A binder for the ANTAR domain-containing protein of Rhodococcus pyridinivorans faces a mixed chemical problem. The site is largely helical, with leucine and isoleucine lying close to threonines, charged side chains and a short polar loop. Covering the nonpolar groups is favorable, but any polar group buried along with them gives up its water and needs a new partner.

Target sequence: MTESHDPTPDAWALRDRDLIATAKGIVMLRENIDADRAVQRLLELSTQRRITVQELAAEIVASTYNETV

The starting design is a helical minibinder of 87 residues: SREAEEIRRAIDEILSMIGDAFRNGPTREKLDEVVEKIKAVADRLGLPKLRENTENVVKNAGDDLEAGLAGLQLIALRIRKALREMQ

Folding the sequences together gives this model.
């Protein structure tokens, strides 16, 4: 196959992205809710798990990427 | 088939555009371009639910361009995975 099989856009997009905004977009899609509701969901979950929103966002992004491989 | 190959190439191009948009800071114009390309793929695949989900992501994101682009990326990644599984 001569076409790009490049996972690079996925990988380096993670390096260059606002992880909180990315997790928000993921939650918006998964739950079909607007951005404000997605922020509330992230805050609720981070509080429940006693981790920062940034740590939660990183976990959500990583797990979602793994689901699409 | 040639149709499936063209759609796979279109999805890879969309994912490349999304990566560039994240690196350069997304604009409304770039996000709209991505939306139209995903909708075109949905139309070629005959998947009206996919087209609808794409429109819903943009509506739900409002002015949050980064969140919207992230949702669009997830849609594109799901399409690519589905195409691989059809082989």
């Amino acid at each position: 196959m001569t076409e790009s099989h490049d996972p690079t856009p996925d990988a380096w997009a993670l390096r260059d992205r606002d992880l909180i905004a990315t997790a928000k977009g993921i939650v918006m899609l998964r739950e079909n809710i607007d951005a404000d509701r997605a922020v509330q969901r992230l805050l609720e979950l981070s509080t429940q798990r006693r981790i920062t929103v940034q740590e939660l966002a990183a976990e959500i992004v990583a797990s979602t990427y793994n689901e699409t491989v | 088939s040639r149709e499936a190959e063209e759609i796979r190439r279109a999805i890879d191009e969309i994912l490349s555009m999304i990566g560039d948009a994240f690196r350069n800071g997304p604009t409304r114009e770039k996000l709209d371009e991505v939306v139209e390309k995903i909708k075109a793929v949905a139309d070629r695949l005959g998947l009206p639910k996919l087209r609808e989900n794409t429109e819903n992501v943009v509506k739900n994101a409002g002015d949050d361009l980064e969140a919207g682009l992230a949702g669009l990326q997830l849609i594109a990644l799901r399409i690519r995975k589905a195409l691989r599984e059809m082989q």

Nothing here was measured in a binding experiment, and all structures and outcomes are computed predictions. Each variant is made from, and compared with, the best design so far, called the parent. Residues belong to the binder unless marked as the target's.

At the start, helix 4 lies along the target, with A67 against target K24, A70 against target T22, and L74 against target I26, L29 and T64. Helix 3 supplies V57, which touches target L29, and N60, which hydrogen bonds to target N32 and A35. Between these helices, D64 forms a salt bridge with target K24.

## Variant 1: F22I

F22I ranks level with the parent. In helix 1, phenylalanine rests against target R17, and isoleucine does the same. Either nonpolar side chain can lie along an arginine, so the aromatic ring appears to offer nothing special here. The parent keeps F22.

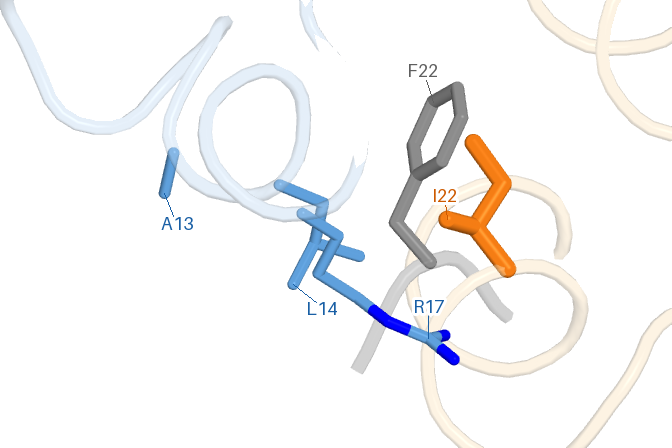
F22I beside target A13, L14 and R17, with the old side chain in gray, the new one in orange and target residues in blue. Each close-up shows one of several predicted models, with close polar atoms joined by dashes; the discussion ignores those that don't recur across predictions.

## Variant 2: L15M

L15M underperforms in silico. The helix 1 leucine only grazes target P9 and D10, yet with methionine the complex cannot be placed reliably. So light a contact does not explain the loss, though a more flexible side chain might support the binder's own fold less well. L15 stays.

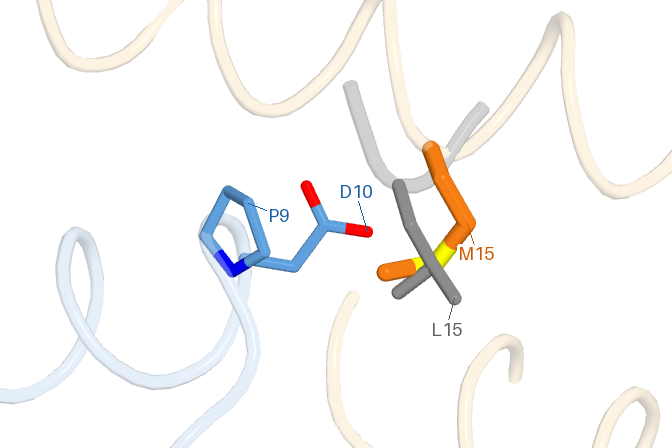
L15M with target P9 and D10.

## Variant 3: A67V and R84F

With A67V and R84F, the design is expected to be a much weaker binder. In the parent, A67 sits against target K24, while R84, at the other end of helix 4, hydrogen bonds to the backbone of target T68. The variant has no dependable pose. Valine's branch may crowd the first contact, and phenylalanine's side chain cannot make the second, so either could be responsible. Both are discarded.

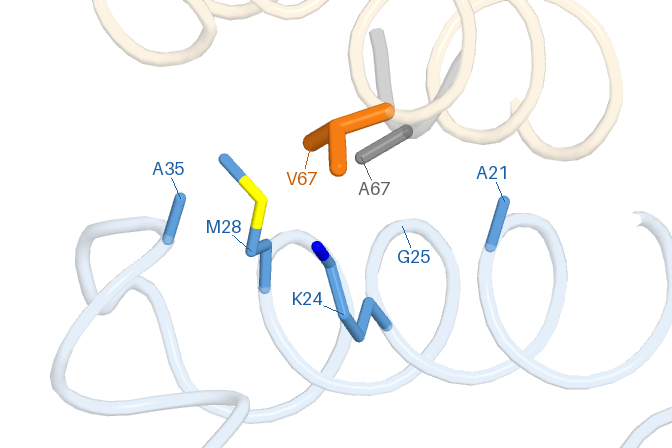
A67V among target A21, K24, G25, M28 and A35.

## Variant 4: A21L and G71A

A21L with G71A outperforms the parent in silico. Position 21, in helix 1, has no lasting target contact as either residue. In helix 4, G71 only brushes target G25 and L29, whereas A71 settles against G25. A methyl group plausibly fills the space left by the target's glycine, and alanine also favors a helix more than glycine does. The pair is not separated, so L21 may contribute too. Both are carried forward.

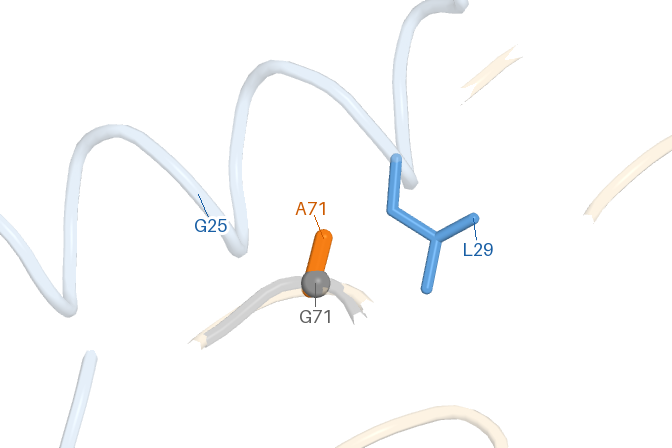
G71A facing target G25 and L29.

## Variant 5: F22I

On the new parent, F22I ranks higher. Phenylalanine lies against target R17, but this time the pose shifts and isoleucine has no persistent target contact. The contacts do not explain the gain. Since the same substitution was neutral before, its effect seems to depend on the background, which now includes L21 and A71. I22 joins the parent.

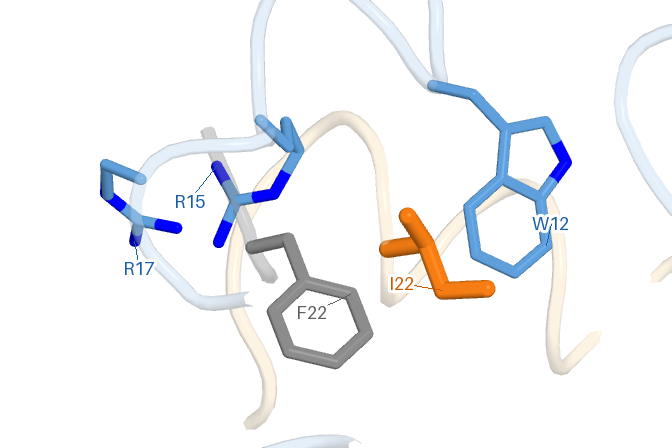
F22I near target W12, R15 and R17.

## Variant 6: L15F and Q73L

The combination of L15F and Q73L ranks far lower. Neither position holds a steady target contact in this parent, although Q73, in helix 4, hydrogen bonded to target R17 in the starting design. F15 reaches target T8, L73 finds no regular partner, and the binder shifts so that A67 also touches target M28. The extra nonpolar surface may favor a poorer placement, but the cause cannot be assigned to either substitution. Neither is kept.

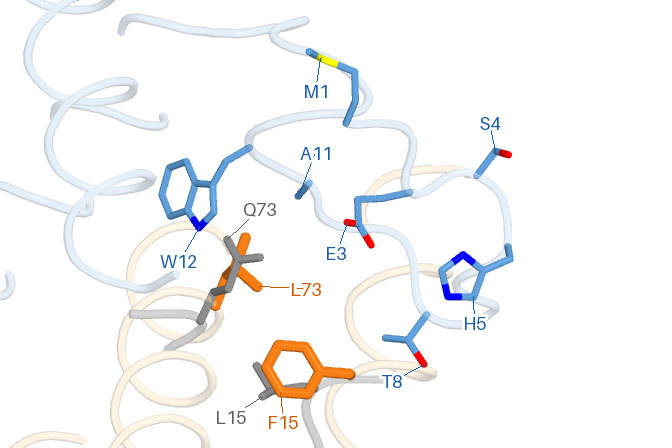
Q73L and L15F with target residues including S4, H5, T8, A11 and W12.

## Variant 7: Q73Y

Q73Y is expected to be a weaker binder than the parent. Where glutamine has no stable contact, tyrosine hydrogen bonds to the backbone of target P9 and packs against target P9, A11, L14 and Y65. The pose moves, bringing L15 and I18 onto target P9 and I22 onto target A13, while K81 loses target T68.

Contacts multiply, yet the design does worse. One reading is that the target's N-terminal segment is a poor anchor, and that engaging it disturbs the fit elsewhere. Q73 remains.

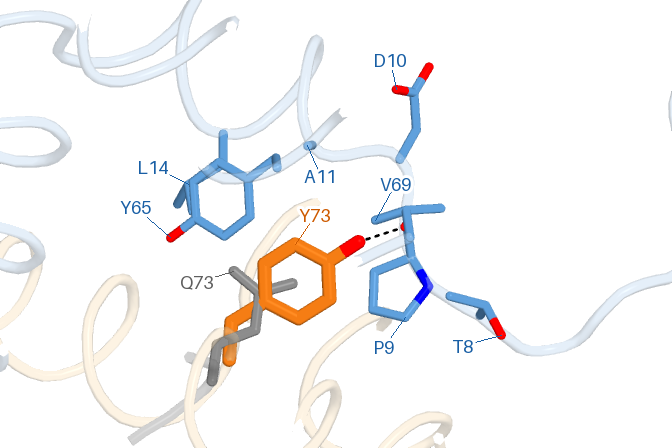
Q73Y with target residues including P9, A11, L14 and Y65.

## Variant 8: Q73Y and L77M

Pairing Q73Y with L77M gives a design that underperforms by a wide margin in silico. Y73 makes the same contacts as before. Further along helix 4, L77 lies against target T68, but M77 meets target T8 instead. In the shifted pose, I22 also reaches target A13, L14 and R17. The drop exceeds that of Q73Y alone on the same parent, which suggests that leucine's contact with T68 is worth preserving. The parent is unchanged.

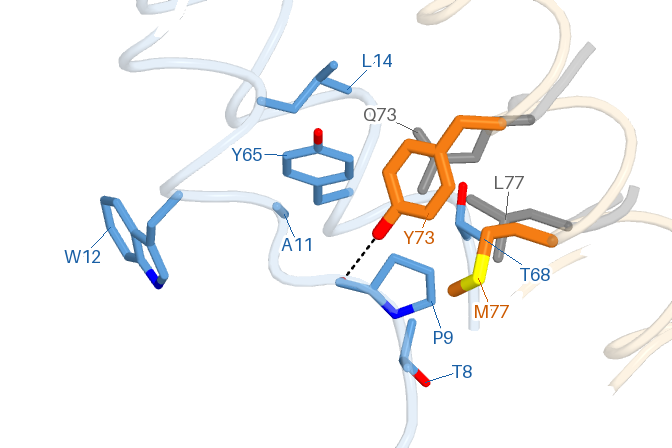
Q73Y and L77M with target residues including T8, P9, L14, Y65 and T68.

## Variant 9: S16Y and I22Q

S16Y with I22Q ranks below the parent. Both lie in helix 1, where S16 skims target E3 and I22 has no consistent contact. Neither replacement engages the target, and the pose shifts. The interface offers no clear explanation, though a bulky ring and the loss of a nonpolar side chain could each alter the binder's own packing. Both are dropped.

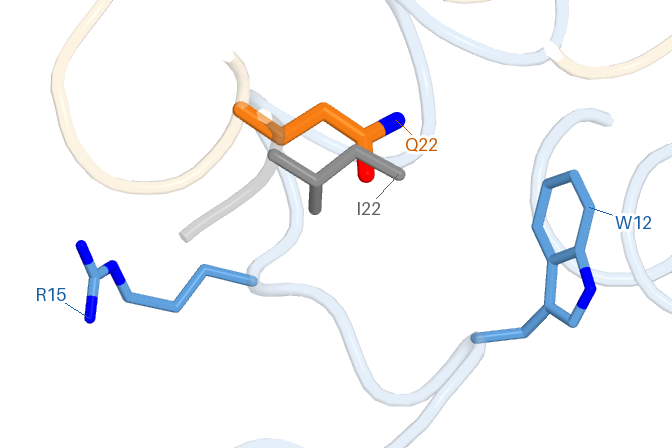
I22Q near target W12 and R15.

## Variant 10: S16A and N53D

Together, S16A and N53D are expected to make a stronger binder. A16 gives up serine's faint contact with target E3. In helix 3, N53 has no steady partner, while D53 lies against target L29, and V57 regains its contact with that leucine.

Aspartate is an unusual partner for leucine, so any benefit may come from how helix 3 is seated. Alanine may also stabilize helix 1. Neither effect is isolated, and both substitutions enter the parent.

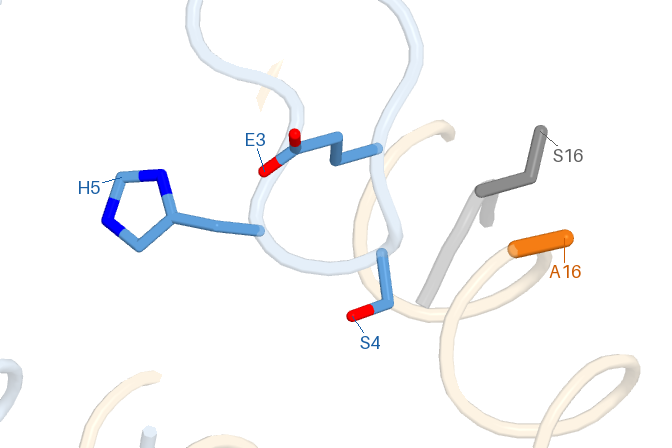
S16A near target E3, S4 and H5.

## Variant 11: A67K and R80E

A67K with R80E falls far below the parent in rank. A67 normally touches target K24, while R80, also in helix 4, has no regular target contact. No reliable pose emerges for the variant. Lysine would put a long, positive side chain beside the target's lysine, so crowding and repulsion are both plausible. The charge reversal at position 80 could also matter. Neither is retained.

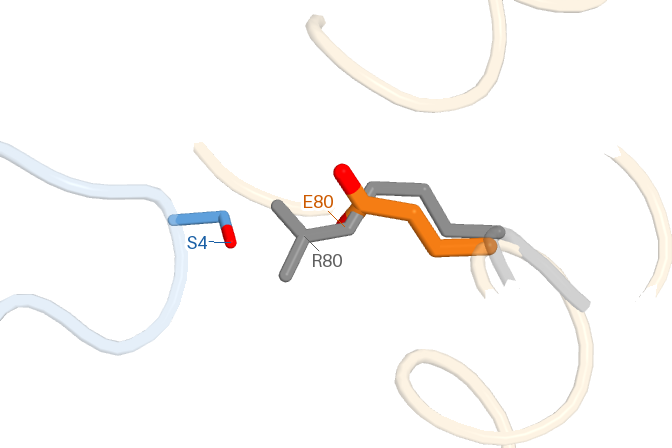
R80E near target S4, with the variant laid onto the parent's pose.

## Variant 12: R78H

R78H alone underperforms in silico. R78, in helix 4, lies near target R30, an apparently unfavorable meeting of positive charges. Histidine removes that pairing and makes only glancing contact with target T68. Arginine may repay the repulsion through its greater helix preference or its role within the binder, but the contacts do not settle this. R78 stays.

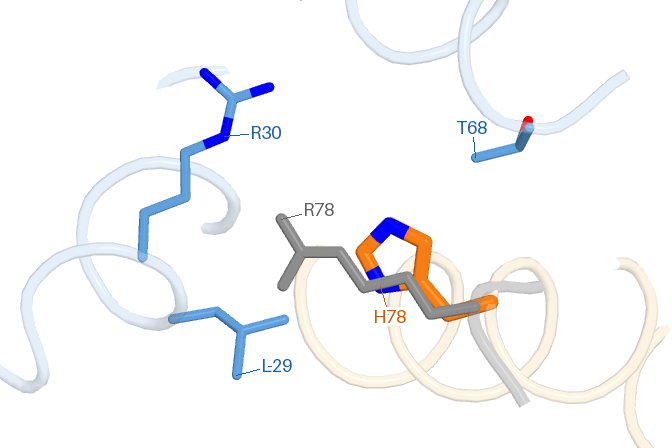
R78H with target L29, R30 and T68.

## Variant 13: A70Y

A70Y is expected to be a far weaker binder. Alanine fits against target T22. Tyrosine extends over target D18, A21 and T22 and hydrogen bonds to target R17 and D18. The binder shifts, E66 gains a salt bridge with target R17, and L74 reaches target T22. Meanwhile N60 loses its hold on target I33 and D34 and bonds to the backbone of target M28.

The ring probably needs more room than the original pose allows, and its new hydrogen bonds do not appear to compensate for the disturbed loop contacts. A70 is kept.

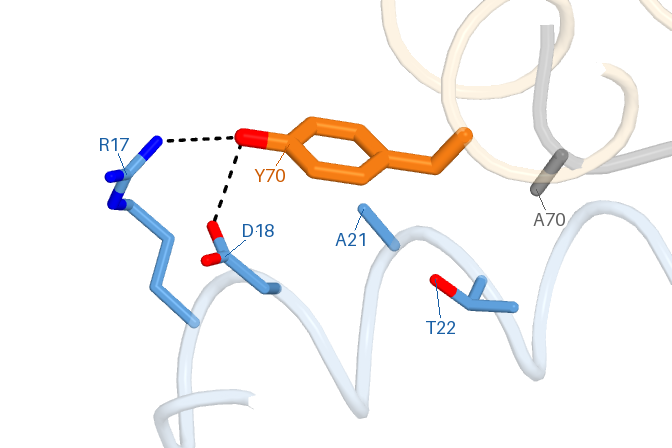
A70Y with target R17, D18, A21 and T22.

## Variant 14: Q73Y and R78H

Combined, Q73Y and R78H rank much lower than the parent. Y73 again engages target P9, A11, L14 and Y65, while H78 leaves target R30 and just brushes target T68. In helix 1, D12 picks up target P7, and L15 and I18 pick up target P9, but K81 again loses target T68. Each substitution was unfavorable alone, Q73Y on an earlier parent, and their costs seem to accumulate. Both are set aside.

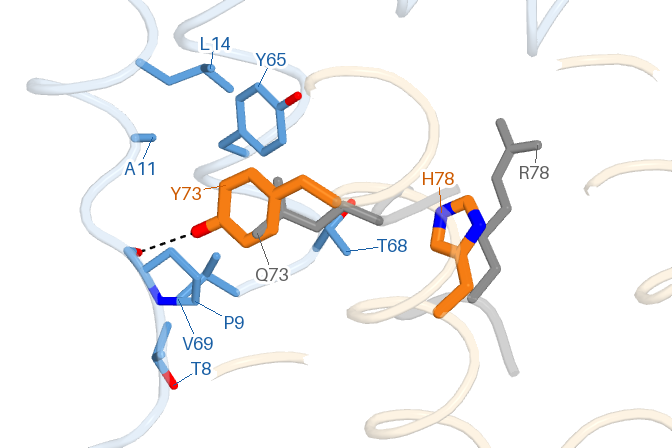
Q73Y and R78H with target residues including P9, A11, L14, Y65 and T68.

## Variant 15: Q73H and R84V

The design carrying Q73H and R84V underperforms heavily in silico. Unlike glutamine, H73 packs against target Y65 and hydrogen bonds to it. V84 loses arginine's hydrogen bond to the backbone of target T68, and the pose changes. Losing that tether at the end of helix 4 is a plausible cost, although other replacements of Q73 have also fared poorly. The parent keeps both residues.

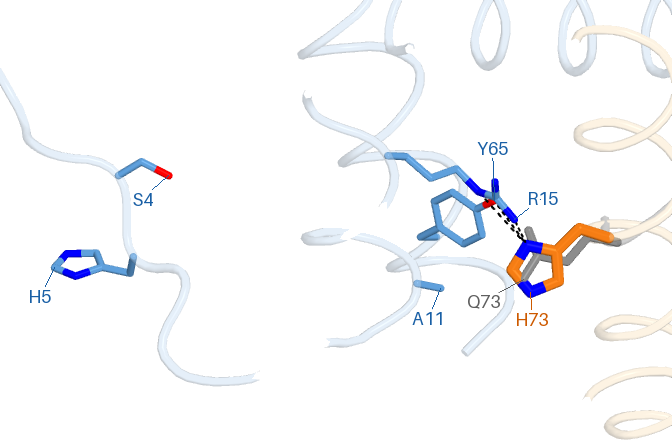
Q73H with target residues including A11, R15 and Y65.

## Variant 16: E66Q

E66Q ranks lower. Glutamate and glutamine alike make only marginal contact with target A21, so packing does not account for the result. E66 lay near the like charge of target D18 in the starting design, but neutralizing it brings no benefit in this parent. A negative charge near the N-terminus of a helix is often stabilizing, which may apply to helix 4. E66 remains.

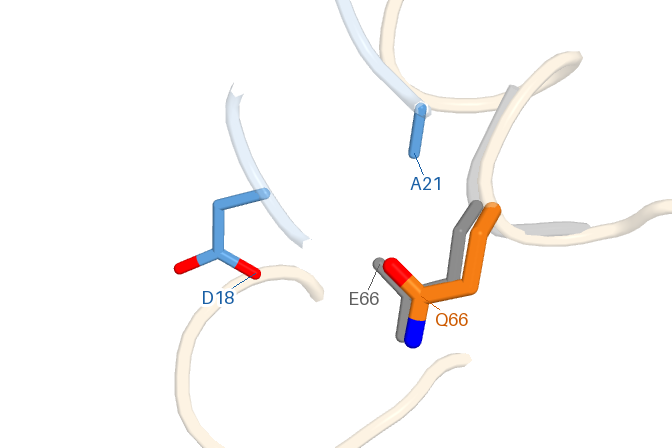
E66Q beside target D18 and A21.

## Variant 17: V57F and A70V

A much weaker binder is expected from V57F with A70V. In the parent, V57 meets target L29 and A70 meets target T22, but the variant cannot be positioned with confidence. Both substitutions add bulk where the surfaces already touch. Crowding would agree with the result for A70Y, though either position could cause it here. Neither is adopted.

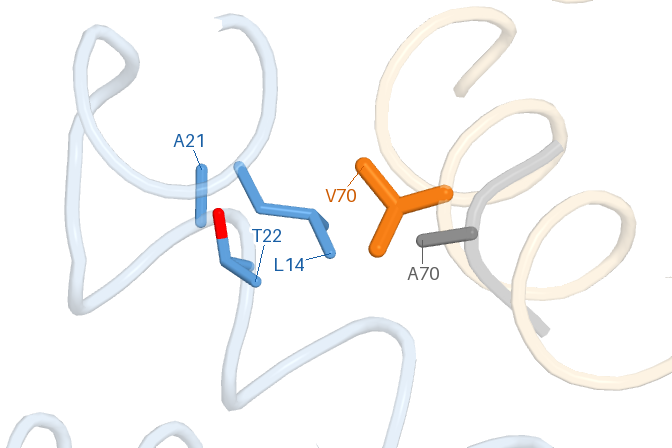
A70V near target L14, A21 and T22.

## Variant 18: A67S and R80T

A67S with R80T underperforms severely in silico. The parent has A67 against target K24 and no lasting contact at R80, and the variant yields no trustworthy pose. Serine is barely larger than alanine, so bulk alone cannot explain all the losses involving position 67. Its hydroxyl may be costly to bury, and both serine and threonine favor helices less than the residues they replace. The two effects cannot be separated, and the parent stands.

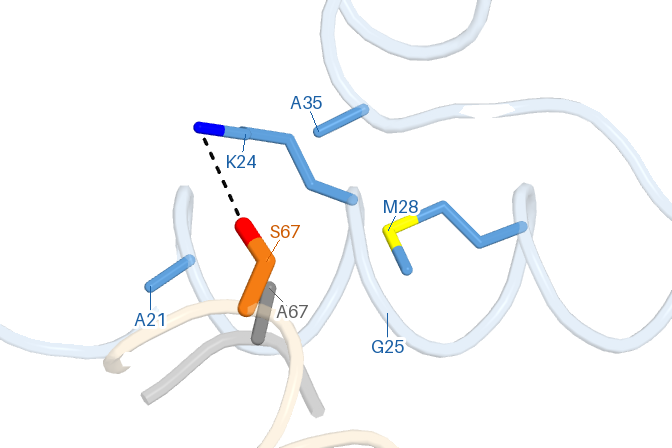
A67S among target A21, K24, G25, M28 and A35.

## Variant 19: A61D and A70R

With A61D and A70R, the design ranks far lower. Position 61, in helix 3, lightly touches target M28 and A35 as either residue. R70 keeps alanine's contact with target T22 and adds a hydrogen bond to it. However, V57 leaves target L29, N60 loses its bond to the backbone of target I33, and L74 loses target I26 while gaining target T68. The long arginine may pry the surfaces apart, or aspartate may sit poorly beside nonpolar groups. Both are rejected.

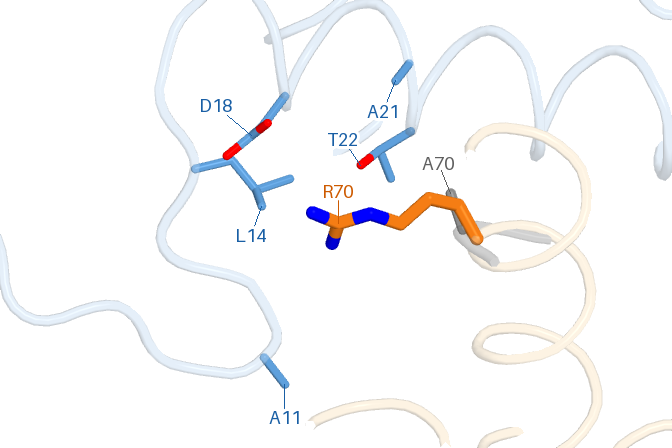
A70R with target residues including D18, A21 and T22.

## What this target asks of a binder

The best design is variant 10, which carries S16A, A21L, F22I, N53D and G71A. It ranks far higher than the starting design, and its interface is predicted with confidence.

Final sequence: SREAEEIRRAIDEILAMIGDLIRNGPTREKLDEVVEKIKAVADRLGLPKLREDTENVVKNAGDDLEAGLAALQLIALRIRKALREMQ

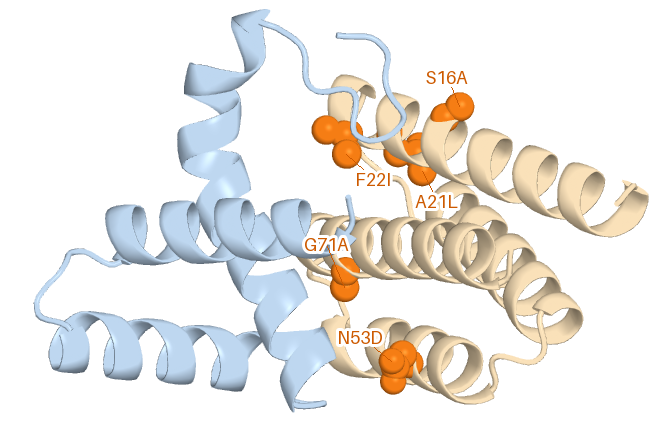
The final complex, with the target in pale blue, the binder in pale orange and side chains that differ from the start as orange spheres.

The predictions favor small, nonpolar side chains where helix 4 lies closest to the target: A67 against target K24, A70 against target T22 and A71 against target G25. The evidence is most direct at position 70, since positions 67 and 71 were only changed in pairs. Beside them, aliphatic side chains cover the nonpolar patch, with L74 on target I26, L29 and T64, and V57 and I75 on target L29, which D53 also touches.

Polar groups hold the edges. N60 hydrogen bonds to the target's N32 to A35 stretch, and D64 pairs with target K24. At the other end, L77 and K81 rest on target T68, and R84 bonds to its backbone. N60, D64, L74, I75 and K81 were never substituted, so their roles are inferred from the modelled structure.

The predictions disfavor added bulk at position 70 and, less certainly, larger or more polar residues at position 67 and a ring at position 57. They also disfavor reaching for the target's N-terminal segment from positions 15 or 73, and give no reward for removing the charges of E66 or R78 with the substitutions tried. Above all, they favor preserving the close fit of helices 3 and 4 over adding contacts that disturb it.